The antibody Fv studied here covers a mostly helical surface of DNA gyrase subunit A from Aeromicrobium duanguangcaii. One helix presents a tryptophan and small alanines among charged side chains, with an arginine-rich stretch and a nonpolar patch nearby.

Target sequence: MRRHREPSHAEMLAQATDRLHIMQALDSALERWPEVSALAWEAESTEEFITQLGELLGIDETQATAVADLQLRRIPREQRAWIRAQVDEIKVELAHLRSTDPT

Starting design: VH: EVQLVESGGGLVKPGGSLRLSCAASGFTFSPRIFSWVRQTPEKRLEWVATIIVTEGYIYFPDSVQGRFTISRDNAKNSLYLQMNSLRAEDTAVYYCARVSFLGGSPAFTSWGQGTTVTVSS VL: DIVMTQTPLSLSVTPGQPASISCKSSQSLDDGLLGNLLNWYLQKPGQSPQLLIYLASNRFSGVPDRFSGSGSGTDFTLKISRVEAEDVGVYYCLQNDMFPITFGGGTKVEIK

Backbone model:
């Protein structure tokens, strides 16, 4: 028996928006990695680092927390390219969802 | 209907060359990421190449690095895998696959039917 | 390179009985943000591989709910609660955490 429910148009839009919100912050942080790493080095605590990330990148606390959880192995060029490709794909998905007739 | 169609396989002697093609059609959006995956006669699957077409980034495993290259024809929505200096261990069915992101994770979500490459004396 | 080890190499299953396939990675696949970067594929006889499970436990669209994935870190399991004739084929795990992308050696499932 199959129980996999397909998301509605509104659910797809919200999911893509939420995912872009996080992934775009990661992409921004990786673009400015030397500044991000300097903040991490100088901070007295993880909480202070997250606050300073928010100020540096103009991002909210959820986004900054995601940046703080980023693995160092995502910094090399090949890994940054994966993250950028995901951002670009979500933007295309959102453009499509916004251009189609919602029910 | 989403379709990926590989072609260009055949029999070639060691040291020879072949060019494989992957033609993509039926996608709502032009795919941004393609991979080649091969299946050996022993039924092992091996990743062969990935291209992010918009960024121009191309990745190969060490086993084929320097021997294989990728090119594309944007007008035909087609990719080509140029295989040079072929070896017996390159004998396989070569699949073209579309990469999509599911929950943020890449996955091979569409596969072609495969094209057979045999490298033998 | 991340080595992916599948066991068993083959299974012979009575129709309607459960099946379980193990996949172990040589290092953790836990991304921290996304979860475990492990996929499961099925290649039915004469067909191309098809995606079953992504992120260790999520069923891809159209996959029956008798398939379930579990595990974390380095140890992963694919379960089929009641094997049907259409489930015959070779099952592969794959990690997409790091290049090079690597597959398990495969597990052949047959009906007894």
């Amino acid at each position: 028996m199959r129980r996999h429910r397909e998301p509605s148009h509104a659910e797809m839009l919200a999911q893509a928006t939420d995912r872009l919100h996080i992934m775009q912050a990661l992409d921004s942080a990786l673009e400015r990695w030397p500044e991000v790493s300097a903040l991490a080095w100088e901070a007295e605590s993880t909480e202070e680092f997250i606050t300073q990330l928010g100020e540096l990148l103009g991002i909210d606390e959820t986004q900054a927390t995601a940046v703080a959880d980023l693995q160092l192995r995502r910094i090399p060029r090949e890994q940054r390219a994966w993250i950028r490709a995901q951002v670009d794909e979500i933007k295309v998905e959102l453009a499509h969802l916004r251009s189609t007739d919602p029910t | 209907e989403v379709q990926l169609v590989e072609s260009g396989g055949g029999l070639v002697k060691p040291g020879g060359s072949l060019r494989l093609s992957c033609a993509a059609s039926g996608f709502t959006f032009s795919p941004r990421i393609f991979s080649w995956v091969r299946q050996t006669p022993e039924k092992r699957l091996e990743w062969v190449a990935t291209i992010i077409v918009t960024e121009g980034y191309i990745y190969f495993p060490d086993s084929v690095q320097g021997r294989f290259t990728i090119s594309r024809d944007n007008a035909k929505n087609s990719l080509y895998l140029q295989m040079n200096s072929l070896r017996a261990e390159d004998t396989a069915v070569y699949y073209c696959a579309r990469v999509s992101f599911l929950g943020g994770s890449p996955a091979f979500t569409s596969w072609g039917q495969g094209t057979t490459v045999t490298v033998s004396s | 390179d991340i080595v992916m080890t599948q066991t068993p190499l083959s299974l012979s299953v009575t129709p309607g009985q459960p099946a379980s396939i193990s996949c172990k990675s040589s290092q953790s696949l836990d991304d921290g943000l996304l979860g475990n970067l492990l996929n499961w594929y099925l290649q039915k006889p004469g067909q191309s591989p098809q995606l079953l499970i992504y992120l260790a436990s999520n069923r891809f669209s159209g996959v029956p709910d008798r398939f379930s994935g579990s595990g974390s870190g380095t140890d992963f399991t694919l379960k089929i609660s009641r094997v049907e004739a259409e489930d015959v084929g070779v099952y592969y795990c794959l990690q997409n955490d790091m290049f090079p992308i690597t597959f398990g050696g495969g597990t052949k499932v047959e009906i007894k």

All structures and changes in binding described here come from computation, and none has been checked by experiment. Binder residues carry HC or LC for heavy or light chain, unprefixed residues belong to the target, and numbering runs sequentially along each chain. Each mutant is built from and compared with the working design, the best so far.

Problem: HC G103 only grazes R19. Does HC G103→D damage the interface?

Solution: No, predicted binding holds, and the working design stays as it is. The aspartate also just grazes R19, apparently never engaging it closely enough to profit from the opposite charge.

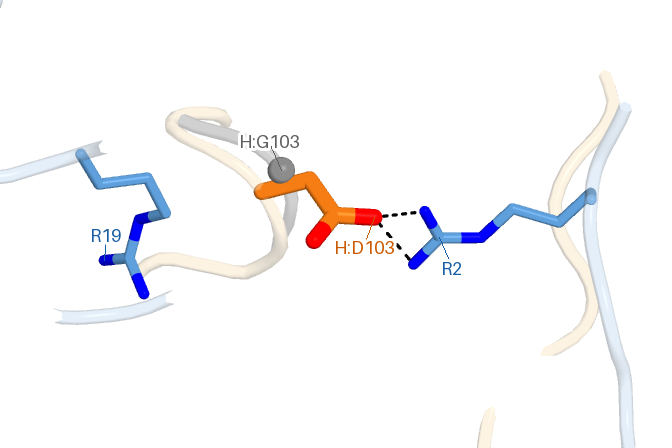
HC G103→D is shown near R2 and R19, with the old residue gray, the new one orange and target residues blue. These views use one predicted model apiece and draw its polar contacts as dashes; the text goes by what most predictions agree on, which may be fewer bonds.

Problem: LC F99 rests against E78 and W82. Up, down or flat: how does LC F99→R affect binding?

Solution: Down, by prediction. Arginine forms a salt bridge with E78 but leaves W82, while HC I52 loses A85 and LC D30 loses its backbone hydrogen bond to Q71. A charge pair is probably a poor trade for aromatic packing against tryptophan.

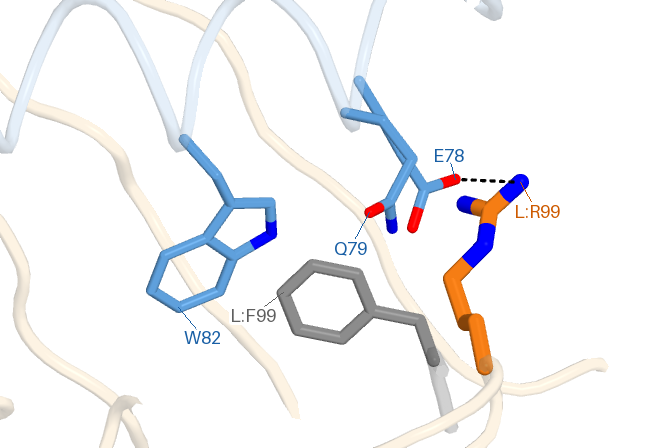
LC F99→R is shown with E78, Q79 and W82.

Problem: LC S61 hydrogen-bonds to E6, and LC F99 touches E78 and W82. Does the LC S61→Q/LC F99→Y mutant hold the target more tightly?

Solution: Seemingly not; its predicted grip loosens greatly. The complex cannot be modelled reliably, so no contacts explain the drop, and neither mutation can be blamed alone.

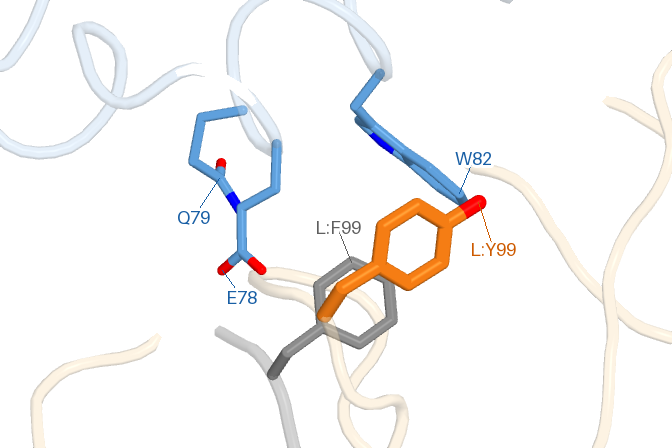
LC F99→Y is shown with E78, Q79 and W82.

Problem: HC F101 lies against W82 and Q86, while LC L33 nestles among L26, A66 and D69. Good or bad for binding: HC F101→D/LC L33→F?

Solution: Bad, as modelled. The binder shifts, putting HC D101 against E89, I90 and E93, and LC F33 against I22. Lost W82 packing, repulsion from E93 and the bulkier light-chain ring could each contribute.

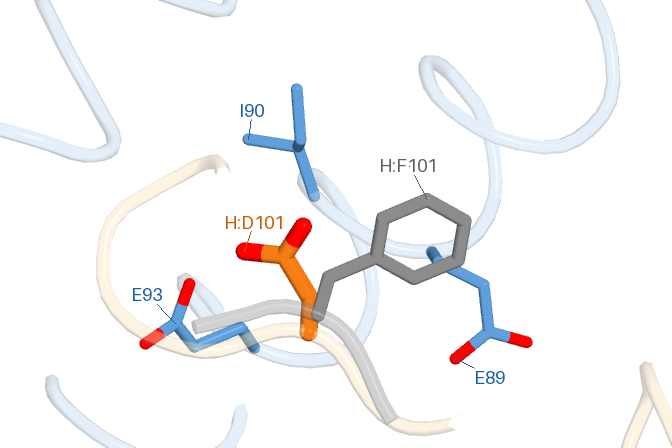
HC F101→D is shown with E89, I90 and E93, the old binder overlaid on the new pose.

Problem: HC S100 makes only glancing contact with E89. Gain, loss or no change from HC S100→A?

Solution: No change is predicted. Alanine brushes E89 just as lightly, suggesting that the serine hydroxyl contributes little in this design.

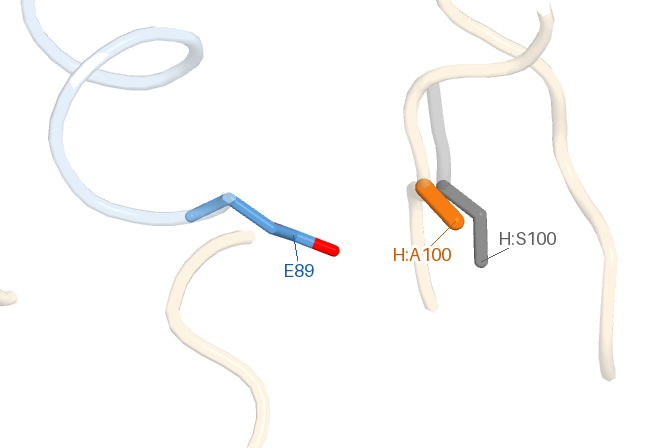
HC S100→A is shown beside E89.

Problem: HC Y59 leans on E78 and hydrogen-bonds to its backbone. How does HC Y59→F stack up against the working design?

Solution: Roughly level in computed binding. Phenylalanine keeps the packing without the hydrogen bond, and HC Y57 picks up R77. The hydroxyl therefore looks dispensable.

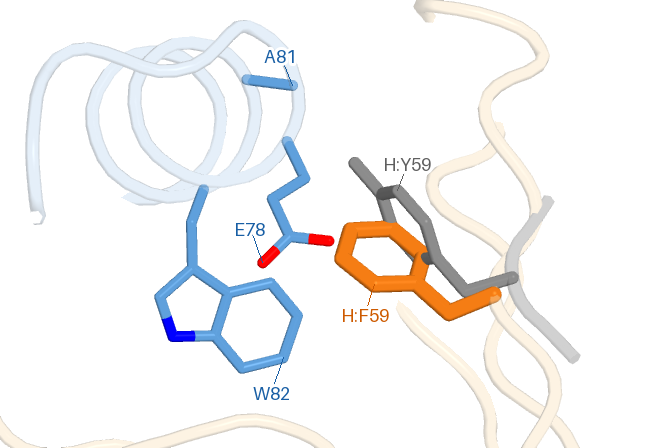
HC Y59→F is shown with E78, A81 and W82.

Problem: LC D97 forms salt bridges with R73 and R74, plus a backbone hydrogen bond to R74. Does LC D97→N harm the interface?

Solution: No, binding is expected to hold. Asparagine hydrogen-bonds to both arginines and keeps the backbone bond, while the LC G62 backbone gains one to E6. A neutral polar group of similar shape seems able to stand in for the charge.

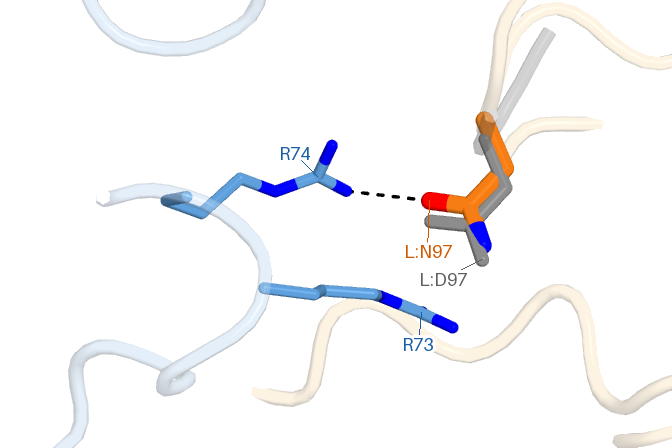
LC D97→N is shown with R73 and R74.

Problem: LC L33 sits against L26, A66 and D69. Does binding go up, go down or stay flat with LC L33→K?

Solution: Down, in the prediction. Lysine pairs with D69 but abandons L26 and A66, and hydrogen bonds from HC Y59 and LC D30 disappear. Despite its aspartate, this patch appears to prefer a nonpolar partner.

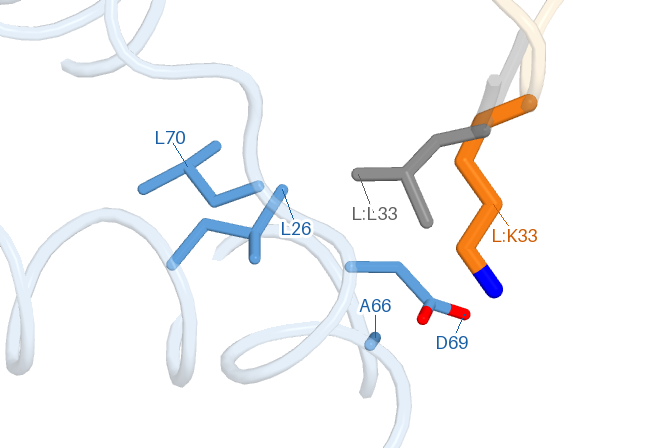
LC L33→K is shown with L26, A66, D69 and L70.

Problem: The ring of HC F101 contacts W82 and Q86. Does HC F101→P tighten the hold on the target?

Solution: Seemingly not; the modelled grip loosens. The binder moves, proline meets E89 and E93 instead, and HC G104 loses its backbone hydrogen bond to Q86. Proline removes the aromatic surface and restricts the backbone, either of which might unseat this loop.

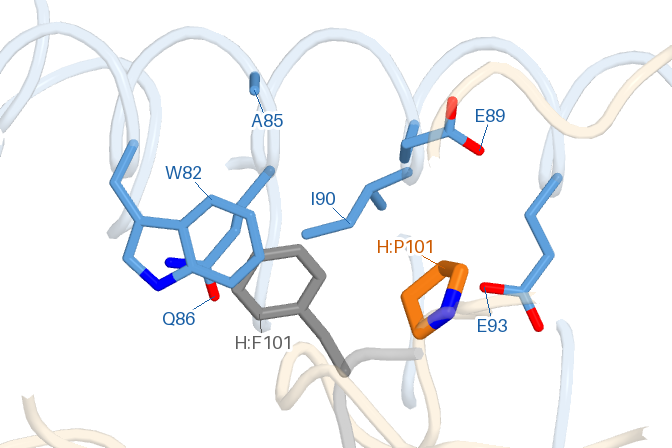
HC F101→P is shown with W82, Q86, E89 and E93.

Problem: HC I33 presses on W82 and A85, and LC D97 pairs with R73 and R74. Is HC I33→K/LC D97→S good or bad for binding?

Solution: Very bad, by prediction, and no trustworthy bound arrangement emerges. Burying lysine's charge against a nonpolar surface is a plausible cause, but the serine may also contribute.

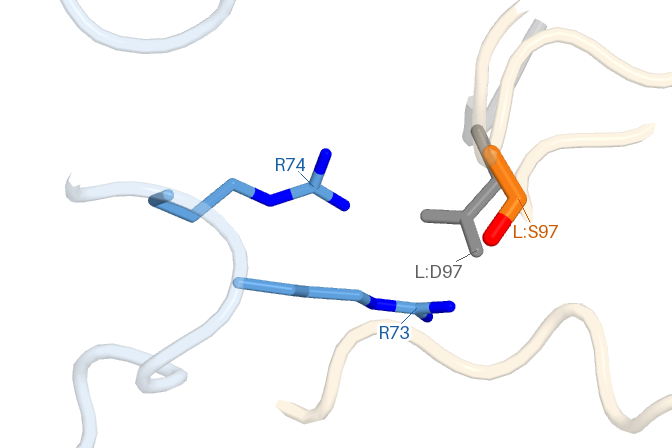
LC D97→S is shown with R73 and R74, the mutant overlaid on the earlier design's pose.

Problem: HC E55 lies near the similarly charged D88. Gain, loss or no change from HC E55→Y?

Solution: Essentially no change is computed. Tyrosine rests on R84 and hydrogen-bonds to D88, while HC Y59 loses its bond to the E78 backbone. Any relief from repulsion may be offset by the cost of accommodating a large ring.

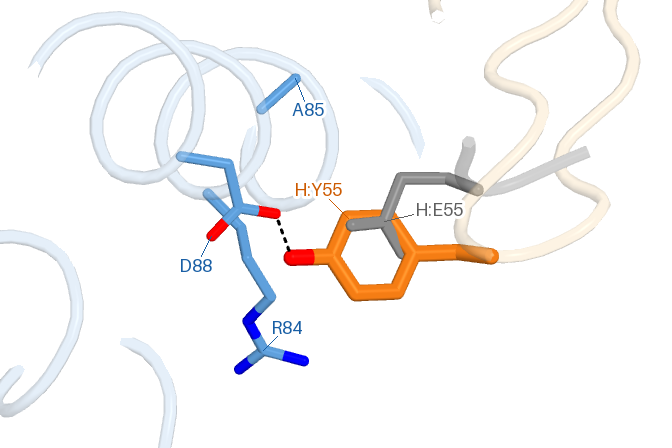
HC E55→Y is shown with R84, A85 and D88.

Problem: HC F29 touches V92 and H96, and LC L33 touches L26, A66 and D69. How does HC F29→Y/LC L33→I compare with the working design?

Solution: Roughly level in predicted binding, so the starting sequence remains the working design. HC Y29 adds E93, LC I33 adds L70, and HC F101 reaches E89. These conservative mutations seem to preserve the fit, and extra contacts need not bring a gain.

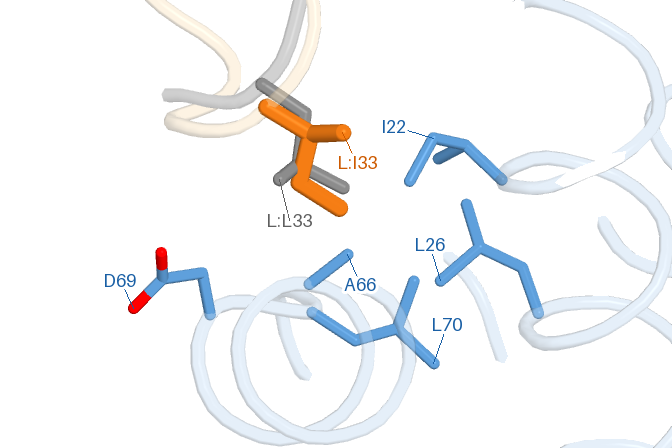
LC L33→I is shown with I22, L26, A66, D69 and L70.

Problem: HC S105 has no lasting contact with the target. Does HC S105→N damage the interface?

Solution: No, it is predicted to benefit binding, and it enters the working design. Asparagine makes no lasting contact either, but backbone hydrogen bonds appear from HC F101 to E89 and from LC D97 to Q79. Meanwhile HC Y59 loses its bond to E78, and LC D97 its backbone bond to R74. The effect is presumably indirect, perhaps through the shape of the third heavy-chain binding loop.

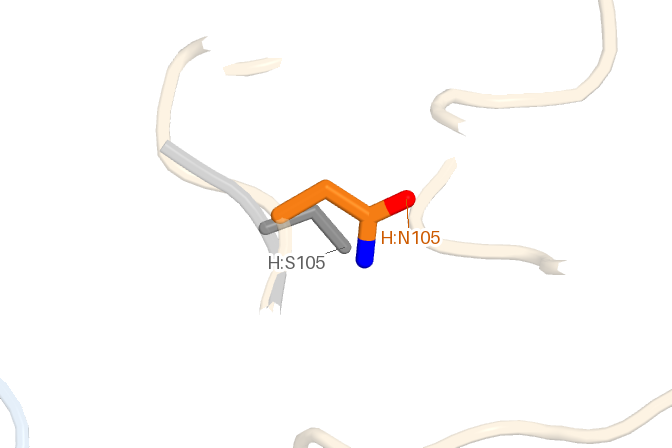
HC S105→N is shown with no target residue near enough to draw.

Problem: HC T28 touches H96, and HC R32 now lies against D88. Up, down or flat: what does HC T28→P/HC R32→L do to binding?

Solution: Up, as modelled, and both mutations are carried forward. Proline stays against H96 and adds a backbone hydrogen bond to it, while leucine contacts D88 and E89. Proline may steady the loop, and the arginine had no salt bridge to lose despite its acidic neighbours. Their separate contributions are unknown.

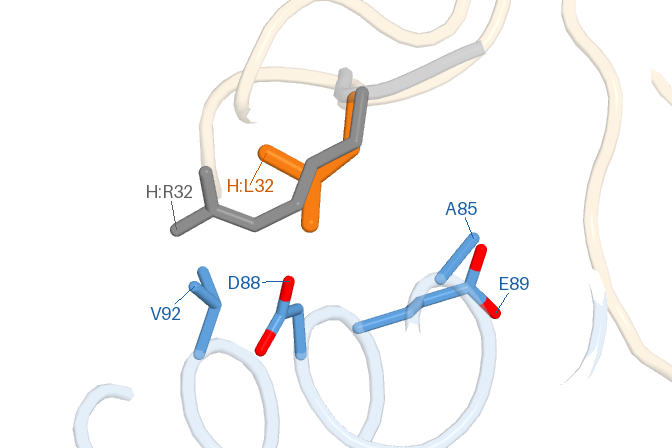
HC R32→L is shown with A85, D88, E89 and V92.

Problem: HC E55 still faces the negative charge of D88. Does the HC E55→L mutant hold on more tightly?

Solution: Seemingly yes; predicted binding improves, and the working design takes the leucine. It settles against A81 and R84, although LC D31 and LC D97 lose salt bridges with R73. Removing the charge may be only part of the reason, since tyrosine did that without benefit in an earlier design. A compact nonpolar side chain probably fits better.

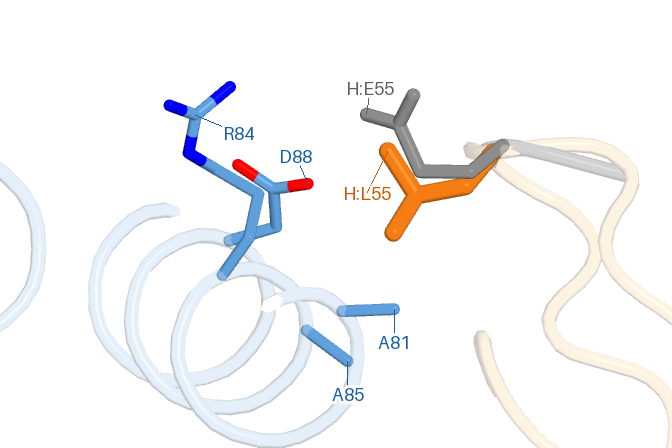
HC E55→L is shown with A81, R84, A85 and D88.

Problem: HC F29 now contacts V92, E93 and H96, LC G32 skims Q71, and LC L34 has no stable target contact. Gain, loss or no change from HC F29→Y/LC G32→S/LC L34→F?

Solution: A gain is predicted, and all three join the working design. HC Y29 keeps the same partners. LC S32 hydrogen-bonds to the D69 backbone, lies against Q71 and takes over backbone bonding to it from LC D30 and LC D31. LC F34 reaches M23, R74 and I83, and LC L33 adds L70. The new contacts suggest a better-seated light-chain loop, though no single mutation can be credited.

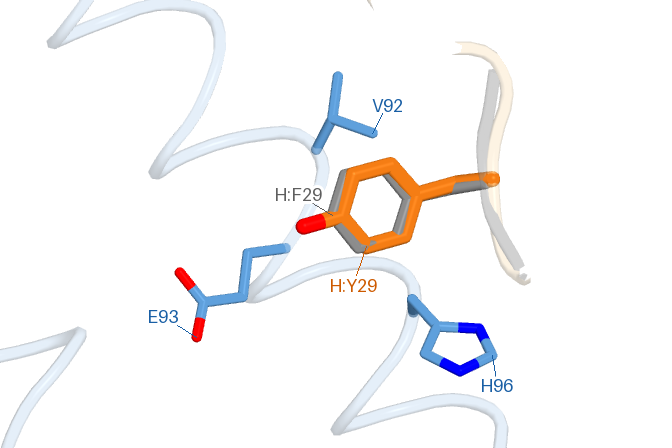
HC F29→Y is shown with V92, E93 and H96.

Problem: HC S100 and the HC F101 backbone now hydrogen-bond to E89, and the HC F101 ring covers W82, A85 and Q86. LC D97 pairs with R74 and bonds through its backbone to Q79 and W82. How does HC S100→R/HC F101→R/LC D97→M stack up against the working design?

Solution: Far behind it in predicted binding. The binder shifts, with HC R100 forming a salt bridge to E6 and HC R101 to E89, while LC M97 lies along R73 and R74. HC R101 leaves W82, HC P28 leaves H96, and HC Y29 leaves V92 and E93. The new charge pairs apparently cannot repay the lost packing, though the blame cannot be divided among the mutations.

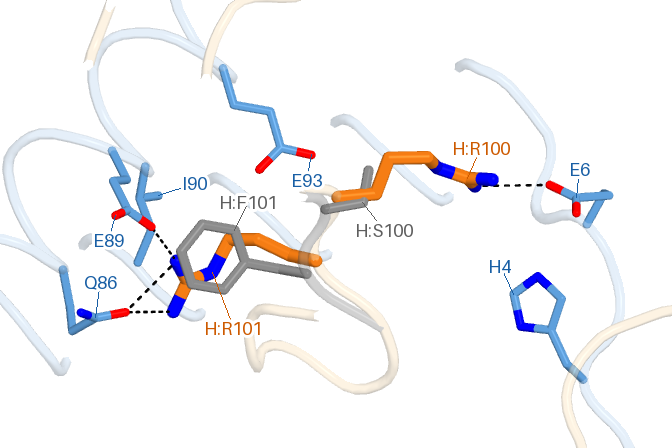
HC S100→R/HC F101→R is shown with E6, Q86, E89 and I90, the old binder overlaid on the new pose.

Problem: LC D30 now only brushes Q71. Does LC D30→F hurt the interface?

Solution: No, computed binding holds, and the working design is unchanged. Phenylalanine scarcely reaches Q71 either, so this side chain probably points away from any useful partner.

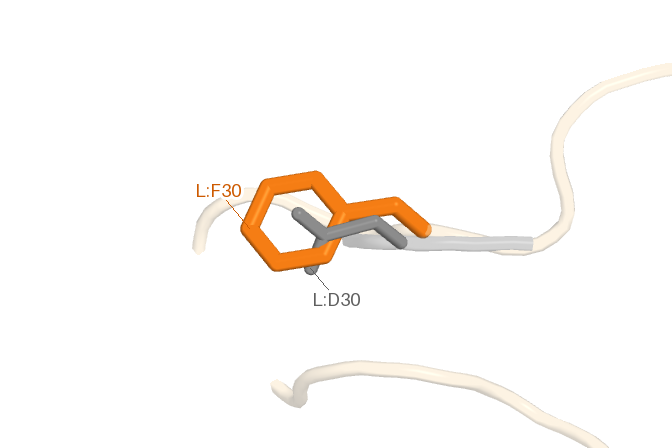
LC D30→F is shown with no target residue near enough to draw.

The best design overall carries HC T28→P/HC F29→Y/HC R32→L/HC E55→L/HC S105→N/LC G32→S/LC L34→F. It is predicted to bind far better than the start, with a confidently modelled interface.

Final design: VH: EVQLVESGGGLVKPGGSLRLSCAASGFPYSPLIFSWVRQTPEKRLEWVATIIVTLGYIYFPDSVQGRFTISRDNAKNSLYLQMNSLRAEDTAVYYCARVSFLGGNPAFTSWGQGTTVTVSS VL: DIVMTQTPLSLSVTPGQPASISCKSSQSLDDSLFGNLLNWYLQKPGQSPQLLIYLASNRFSGVPDRFSGSGSGTDFTLKISRVEAEDVGVYYCLQNDMFPITFGGGTKVEIK

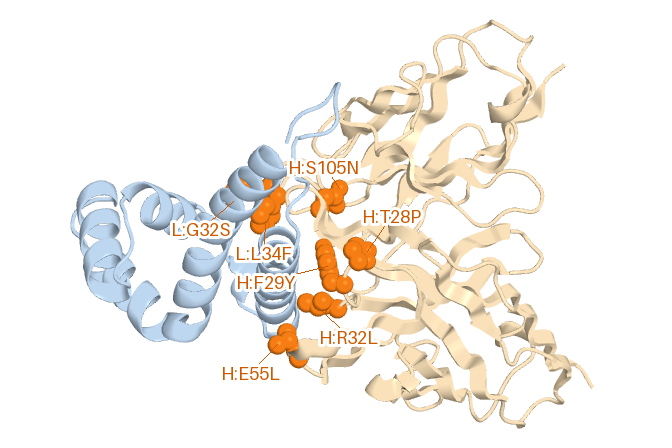
The whole final complex is shown with the target pale blue, the binder pale orange and side chains that differ from the start as orange spheres.

The predictions favor a binder that surrounds W82 with nonpolar side chains: phenylalanines at HC 101 and LC 99, supported by HC I33, HC I52 and HC P106. Along the same helix, they favor leucine at HC 55 against A81 and R84. The combination of HC P28 and HC L32 suits the stretch from D88 to H96, where either phenylalanine or tyrosine appears to serve at HC 29. Asparagine at HC 105 helps, apparently indirectly.

On the light chain, they favor an aliphatic residue at LC 33 against L26 and A66. The best design flanks it with a hydrogen-bonding serine at LC 32 and a phenylalanine at LC 34 reaching M23 and I83, though these were only tested within a group. Aspartate or asparagine at LC 97 suits R74.

The main thing to avoid is replacing a well-packed nonpolar side chain with a charged one, even where a salt bridge can form. Every mutant containing such a swap at HC 33, HC 101, LC 33 or LC 99 is predicted to bind worse, as are HC F101→P and the mild-looking LC S61→Q/LC F99→Y pair.